Researcher: The target is uL14, a protein of the large ribosomal subunit, and the binder is an 88-residue minibinder.

Target sequence: MAKRGAKVSGVSYRLHITPGIFVGSLVKVSDNSGAQLAKIIGVIRAKTVWRRIPGAAVGDMVIVSIREGRPELRKQIMRGIVIRQKRPYRRPDGTWIAFEDNAIVIVSPEGDPKGSEIRGPVAKEAADRWPRIASMATMIV

Starting binder: GDYIYDEDGNPWIYDPELGRYLLFLLPYEELEELDEDEFVQVLMILYEQMPDFRERLLEYFGVEEGDEERIREKLRRFYERVYRRRRQ

Here is the predicted structure of the unmutated complex.
Amino acid sequence: MAKRGAKVSGVSYRLHITPGIFVGSLVKVSDNSGAQLAKIIGVIRAKTVWRRIPGAAVGDMVIVSIREGRPELRKQIMRGIVIRQKRPYRRPDGTWIAFEDNAIVIVSPEGDPKGSEIRGPVAKEAADRWPRIASMATMIV
Amino acid sequence: GDYIYDEDGNPWIYDPELGRYLLFLLPYEELEELDEDEFVQVLMILYEQMPDFRERLLEYFGVEEGDEERIREKLRRFYERVYRRRRQ
């Protein structure tokens, strides 16, 4: 993404975070949508990855298949936004951060949460990118 | 990347990081776990939300943008051809 994502104020890749979640990964659903566990089937990014397994980082939108949760949701193809990742990444201020789990929240195509509650901390990078996620977060780390 | 085509016309691309040829444009086996409807649904999400994927899919199938019924038909035919071949 070269448009409004071009370097400004020295932040050259605010959307570039070391990917910690890949197609095939199982992730927790940390909301009250009714879904509990999901498998990553696709990653929605500014640029398609054609020659390797796609990876996602905090703040990325993913396509998932619901594996555990309410019966009507199981095996459904849904969208999620990554709010936590175990894989460490470096923030622009030089600090490293890692979360205790890999987690998503279920969203609409526009990034609006399906549930009314987000459980646990939300990475700042996800909150910065998704205002509706930020407004629902109880803690932004 | 360049593709090679098998005897049935299915495209394969070599992935040097994985050290193997991958079927179609999305190089991961998790697509094989999907049934036809799920496969089409996932690819149509990517088509709708990723402009570069949309462009390449249209070029790959030779279909005009906006003809979603035609695109879905091409995806179903691709799924049947690809998954039947790989399961042999």

What is the site like?

Modeller: The target's strands present hydrophobic I41, I63 and I77 beside positively charged K39, R67 and R79, while its loops add I44, T48 and W50. All structures and outcomes here come from computational prediction, with nothing measured in a lab. Each variant is compared with the incumbent, the best design so far.

Researcher: Binder Q49, in helix 2, touches target I44 and hydrogen-bonds to R79 and the P109 backbone. Is binding impaired by Q49->D?

Modeller: Yes, severely, in the prediction. No reliable pose emerges. Aspartate is probably too short, and cannot donate a hydrogen bond as the amide does.

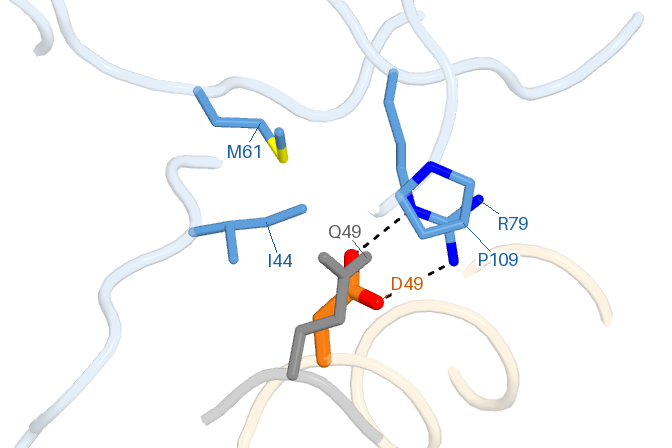
Q49->D near target I44, R79 and P109, with the old side chain gray, the new orange and target residues blue. The close-ups each come from a single predicted structure, whose polar contacts are dashed; the text counts only contacts that most of the models share.

Researcher: Binder E30, in helix 1, rests against target V23 and G24. What would you anticipate from E30->I?

Modeller: A steep predicted decline, with the binder's placement uncertain. A carboxylate may suit the nearby target K39 better than a branched hydrocarbon does.

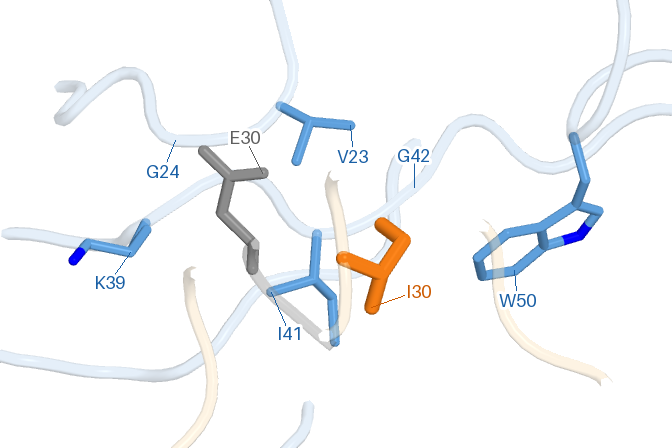
E30->I near target V23, G24 and K39.

Researcher: Binder E38, in helix 2, contacts target I77. With only E38->Q, how would affinity compare?

Modeller: Predicted affinity is higher, making this the incumbent. Q38 keeps that contact and hydrogen-bonds to the target's K75 backbone, plausibly because its amide supplies a donor that glutamate lacks.

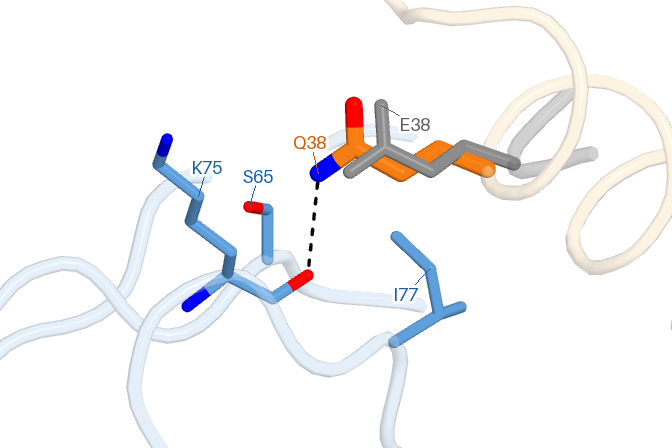
E38->Q near target S65, K75 and I77.

Researcher: Binder I45, in helix 2, lies against target I63 and R79, and binder loop residue M50 against target I44, R45 and T48. Would I45->N/M50->Q bind better or worse?

Modeller: Far worse, as modelled, without a dependable pose. Making both side chains polar probably sacrifices hydrophobic packing, though their effects cannot be separated.

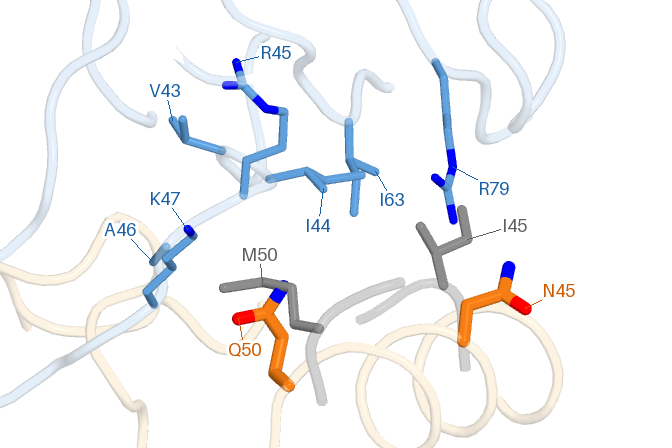
I45->N/M50->Q near target I44, R45, I63 and R79.

Researcher: Binder D52, in helix 3, touches target K47 and hydrogen-bonds to T48's side chain and backbone. Does D52->R impair binding?

Modeller: Yes, predicted binding weakens. R52 finds no lasting partner and the pose shifts. Arginine cannot replace aspartate as an acceptor, and target K47 may repel it.

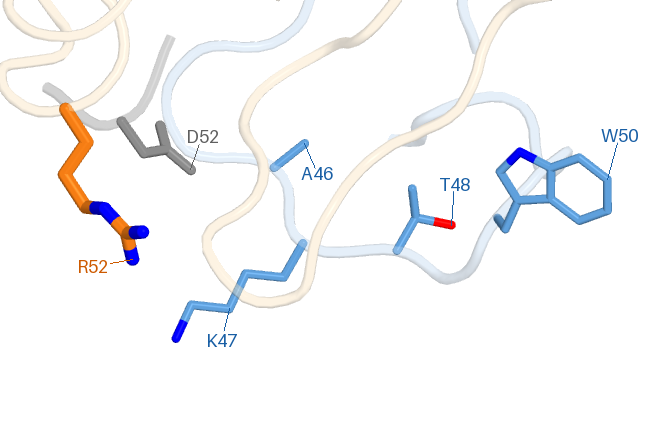
D52->R near target K47, T48 and W50.

Researcher: Binder Q49 still meets target I44, R79 and P109. What would you expect from Q49->T?

Modeller: A large computed decline. Threonine touches target I44 but makes neither hydrogen bond, suggesting that polarity needs reach here.

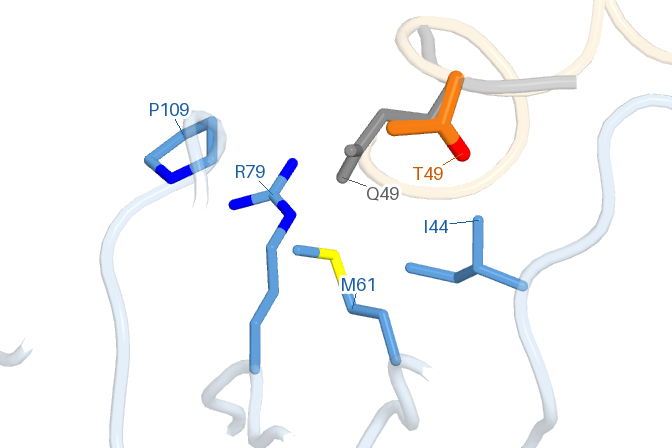
Q49->T near target I44, R79 and P109.

Researcher: Binder loop residue L26 only grazes target W50. Imagine L26->I: how does affinity compare?

Modeller: It is predicted to rise, and the mutation is kept. I26 settles against target I41, while neighbouring binder residues gain some contacts and lose others. Branching nearer the backbone may fit this hydrophobic patch better.

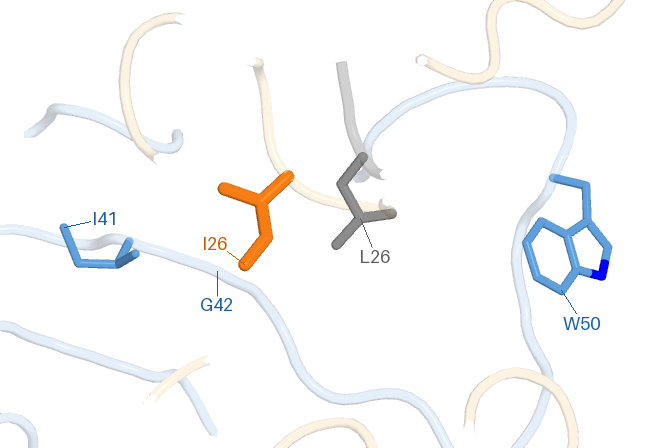
L26->I near target I41, G42 and W50.

Researcher: Binder Q41, in helix 2, leans on target I77. Would Q41->R bind better or worse?

Modeller: Neither: predicted binding is about the same, so glutamine stays. Arginine preserves the contact, and bringing its charge near target R79 apparently costs little overall.

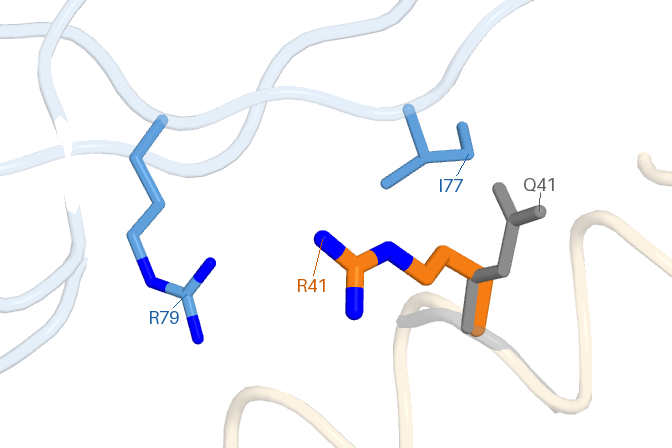
Q41->R near target I77 and R79.

Researcher: At that same contact with target I77, does Q41->L hurt binding?

Modeller: Yes, the predicted loss is large. Leucine still touches I77, but target R79 loses its salt bridge with binder E48 and its hydrogen bond with binder Q49. A long polar side chain, whether glutamine or arginine, may help keep the helix aligned.

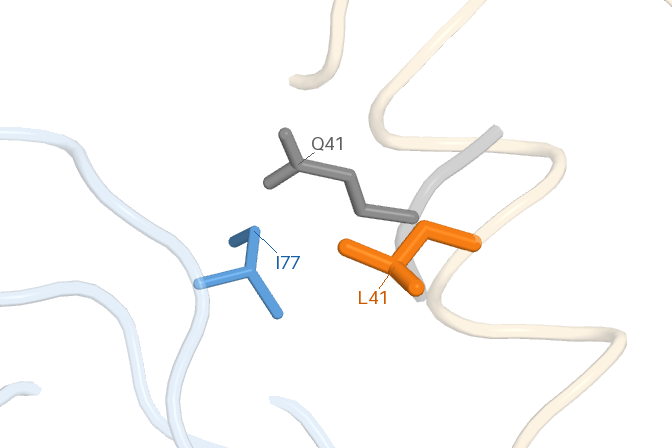
Q41->L near target I77.

Researcher: Binder F53, in helix 3, now just brushes target T48. What do you anticipate from F53->Y?

Modeller: A predicted improvement, carried forward. Y53 has no persistent target contact. Binder Q41 gains a hydrogen bond to the target's I77 backbone, while binder R56 leaves target W50. These contacts don't clearly explain the gain.

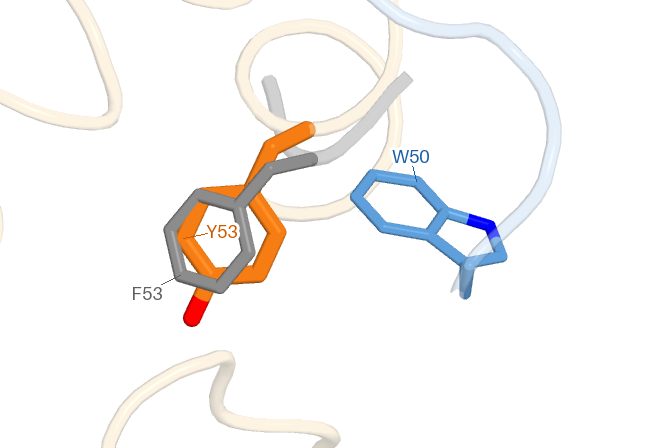
F53->Y near target W50.

Researcher: Binder Q49 engages target I44, R79 and P109, while binder M50 skims target I44, R45 and W50. How would affinity compare with Q49->D/M50->N?

Modeller: Computed affinity is lower, so the incumbent stands. D49 keeps target I44 and forms a salt bridge with R79, but loses P109; N50 grazes target K47 and V49. The charge pair seemingly cannot repay the losses, though either mutation could contribute.

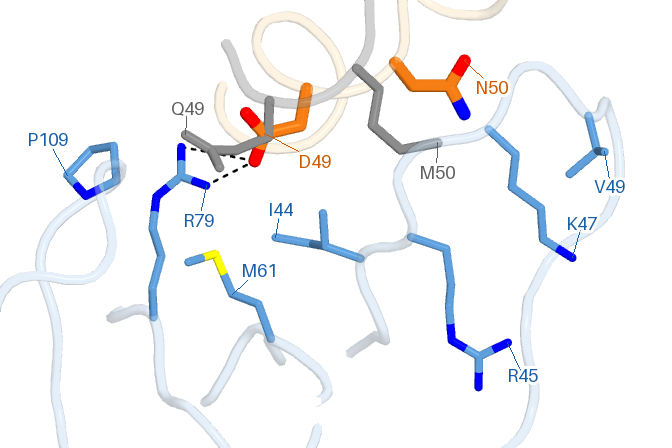
Q49->D/M50->N near target I44, K47, V49, R79 and P109.

Researcher: Binder I26 sits against target I41. Would I26->K bind better or worse?

Modeller: Much worse, by prediction. Lysine holds no stable contact and the binder shifts, probably because a charge suits this hydrophobic spot poorly.

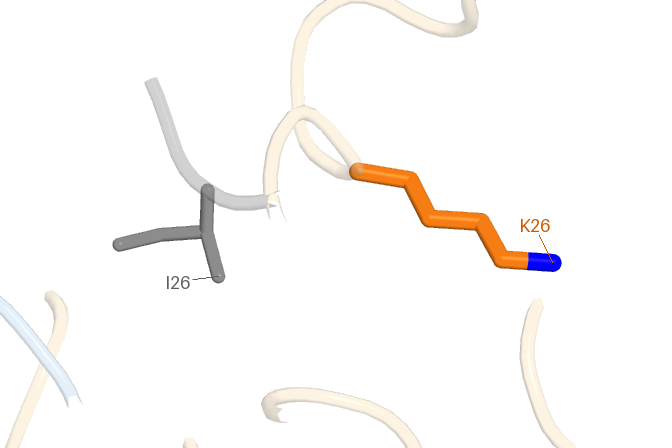
I26->K, with the earlier binder superimposed on the variant and no target residue drawn.

Researcher: Binder I45 contacts target I63 and R79. Is binding impaired by I45->Y?

Modeller: Yes, predicted binding falls sharply, and no trustworthy pose results. The aromatic ring is probably too bulky for this space.

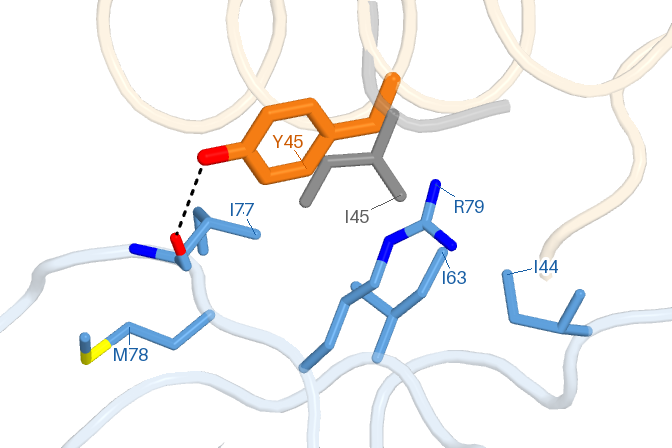
I45->Y near target I63, I77 and R79.

Researcher: Binder loop residue D8 touches target W50 and R51 and shares a backbone hydrogen bond with R52. What would D8->Y do to binding?

Modeller: Essentially nothing, as modelled, so aspartate remains. Tyrosine keeps both packing contacts but drops the hydrogen bond, a loss its larger surface may offset.

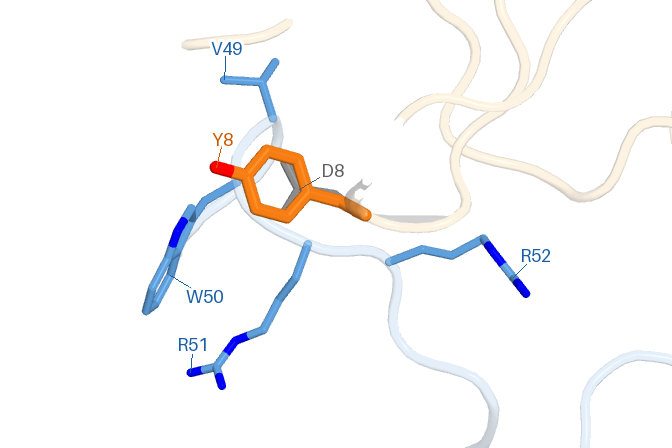
D8->Y near target W50, R51 and R52.

Researcher: Consider binder Q49 again, hydrogen-bonded to target R79 and P109. How would affinity compare after Q49->F?

Modeller: Expected affinity is far lower. In a different pose, phenylalanine touches target I44 and R79 without either bond. Packing alone apparently cannot replace the amide.

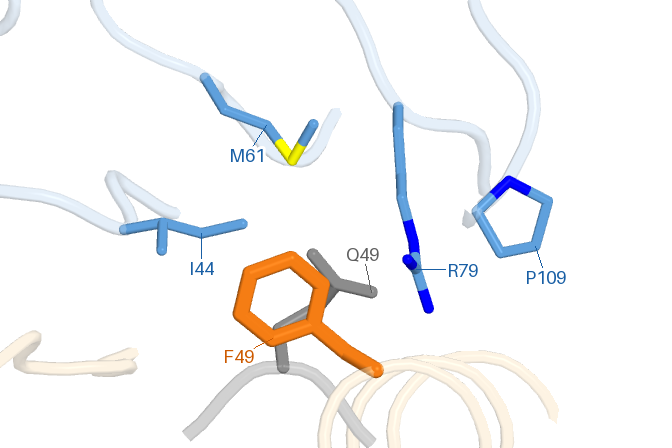
Q49->F near target I44, M61, R79 and P109.

Researcher: Binder L23, in strand 3, has no consistent target contact, while binder V42, in helix 2, meets target I41, I63 and I77. Would L23->I/V42->A bind better or worse?

Modeller: Better, in the prediction, and both mutations are kept. I23 reaches target W50, while A42 only brushes the three isoleucines. Binder E30 and L34 gain contact with target I41, and binder Q41 hydrogen-bonds to target Q76. The smaller alanine may let its neighbours settle closer, but neither mutation can be credited alone.

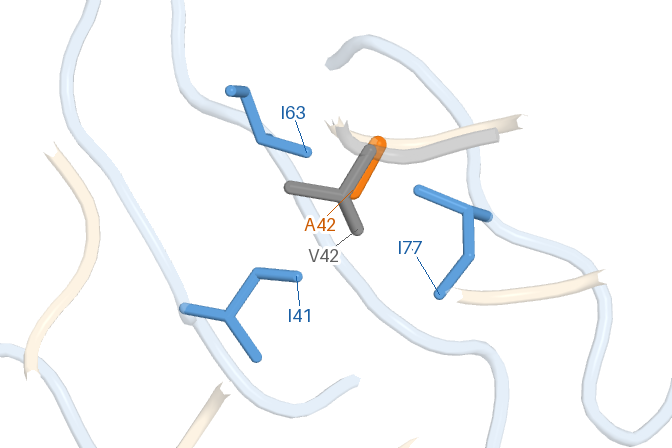
V42->A near target I41, I63 and I77.

Researcher: Which design is best overall?

Modeller: The one carrying L23->I/L26->I/E38->Q/V42->A/F53->Y. It has a confidently modelled interface and is predicted to bind far better than the start.

Final sequence: GDYIYDEDGNPWIYDPELGRYLIFLIPYEELEELDEDQFVQALMILYEQMPDYRERLLEYFGVEEGDEERIREKLRRFYERVYRRRRQ

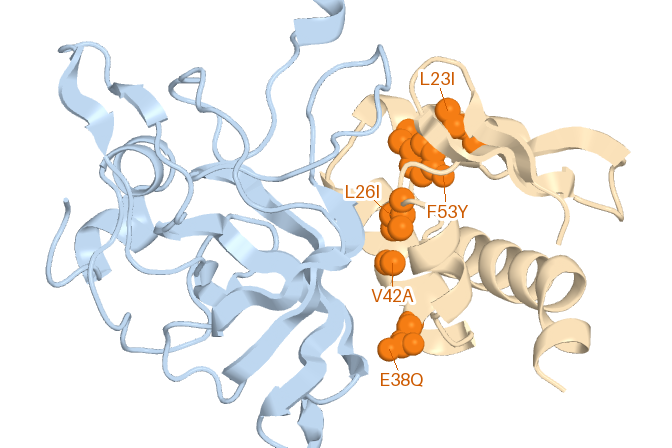
The final complex, with the target pale blue, the binder pale orange and side chains differing from the start as orange spheres.

Researcher: What does this target want from a binder?

Modeller: The predictions favor aliphatic side chains over the target's isoleucines: binder I26 on target I41, and binder I45 and L46 on target I63. Around these they favor glutamines, with binder Q38 and Q41 bonding to the target backbone at K75 and I77, and binder Q49 reaching target R79.

Acidic residues complete the rim. Binder E30, E33 and E48 pair with the target's basic K39, R67 and R79, and binder D52 hydrogen-bonds to target T48. Target W50 ends up against binder I23, L25, Y53 and R56, with I23 and the small A42 supported only as a pair.

In the binder, the predictions argue against shortening Q49 or making it aromatic, isoleucine at 30, leucine at 41, a bulky ring at 45, making 45 and 50 polar together, and positive charge at 26 or 52.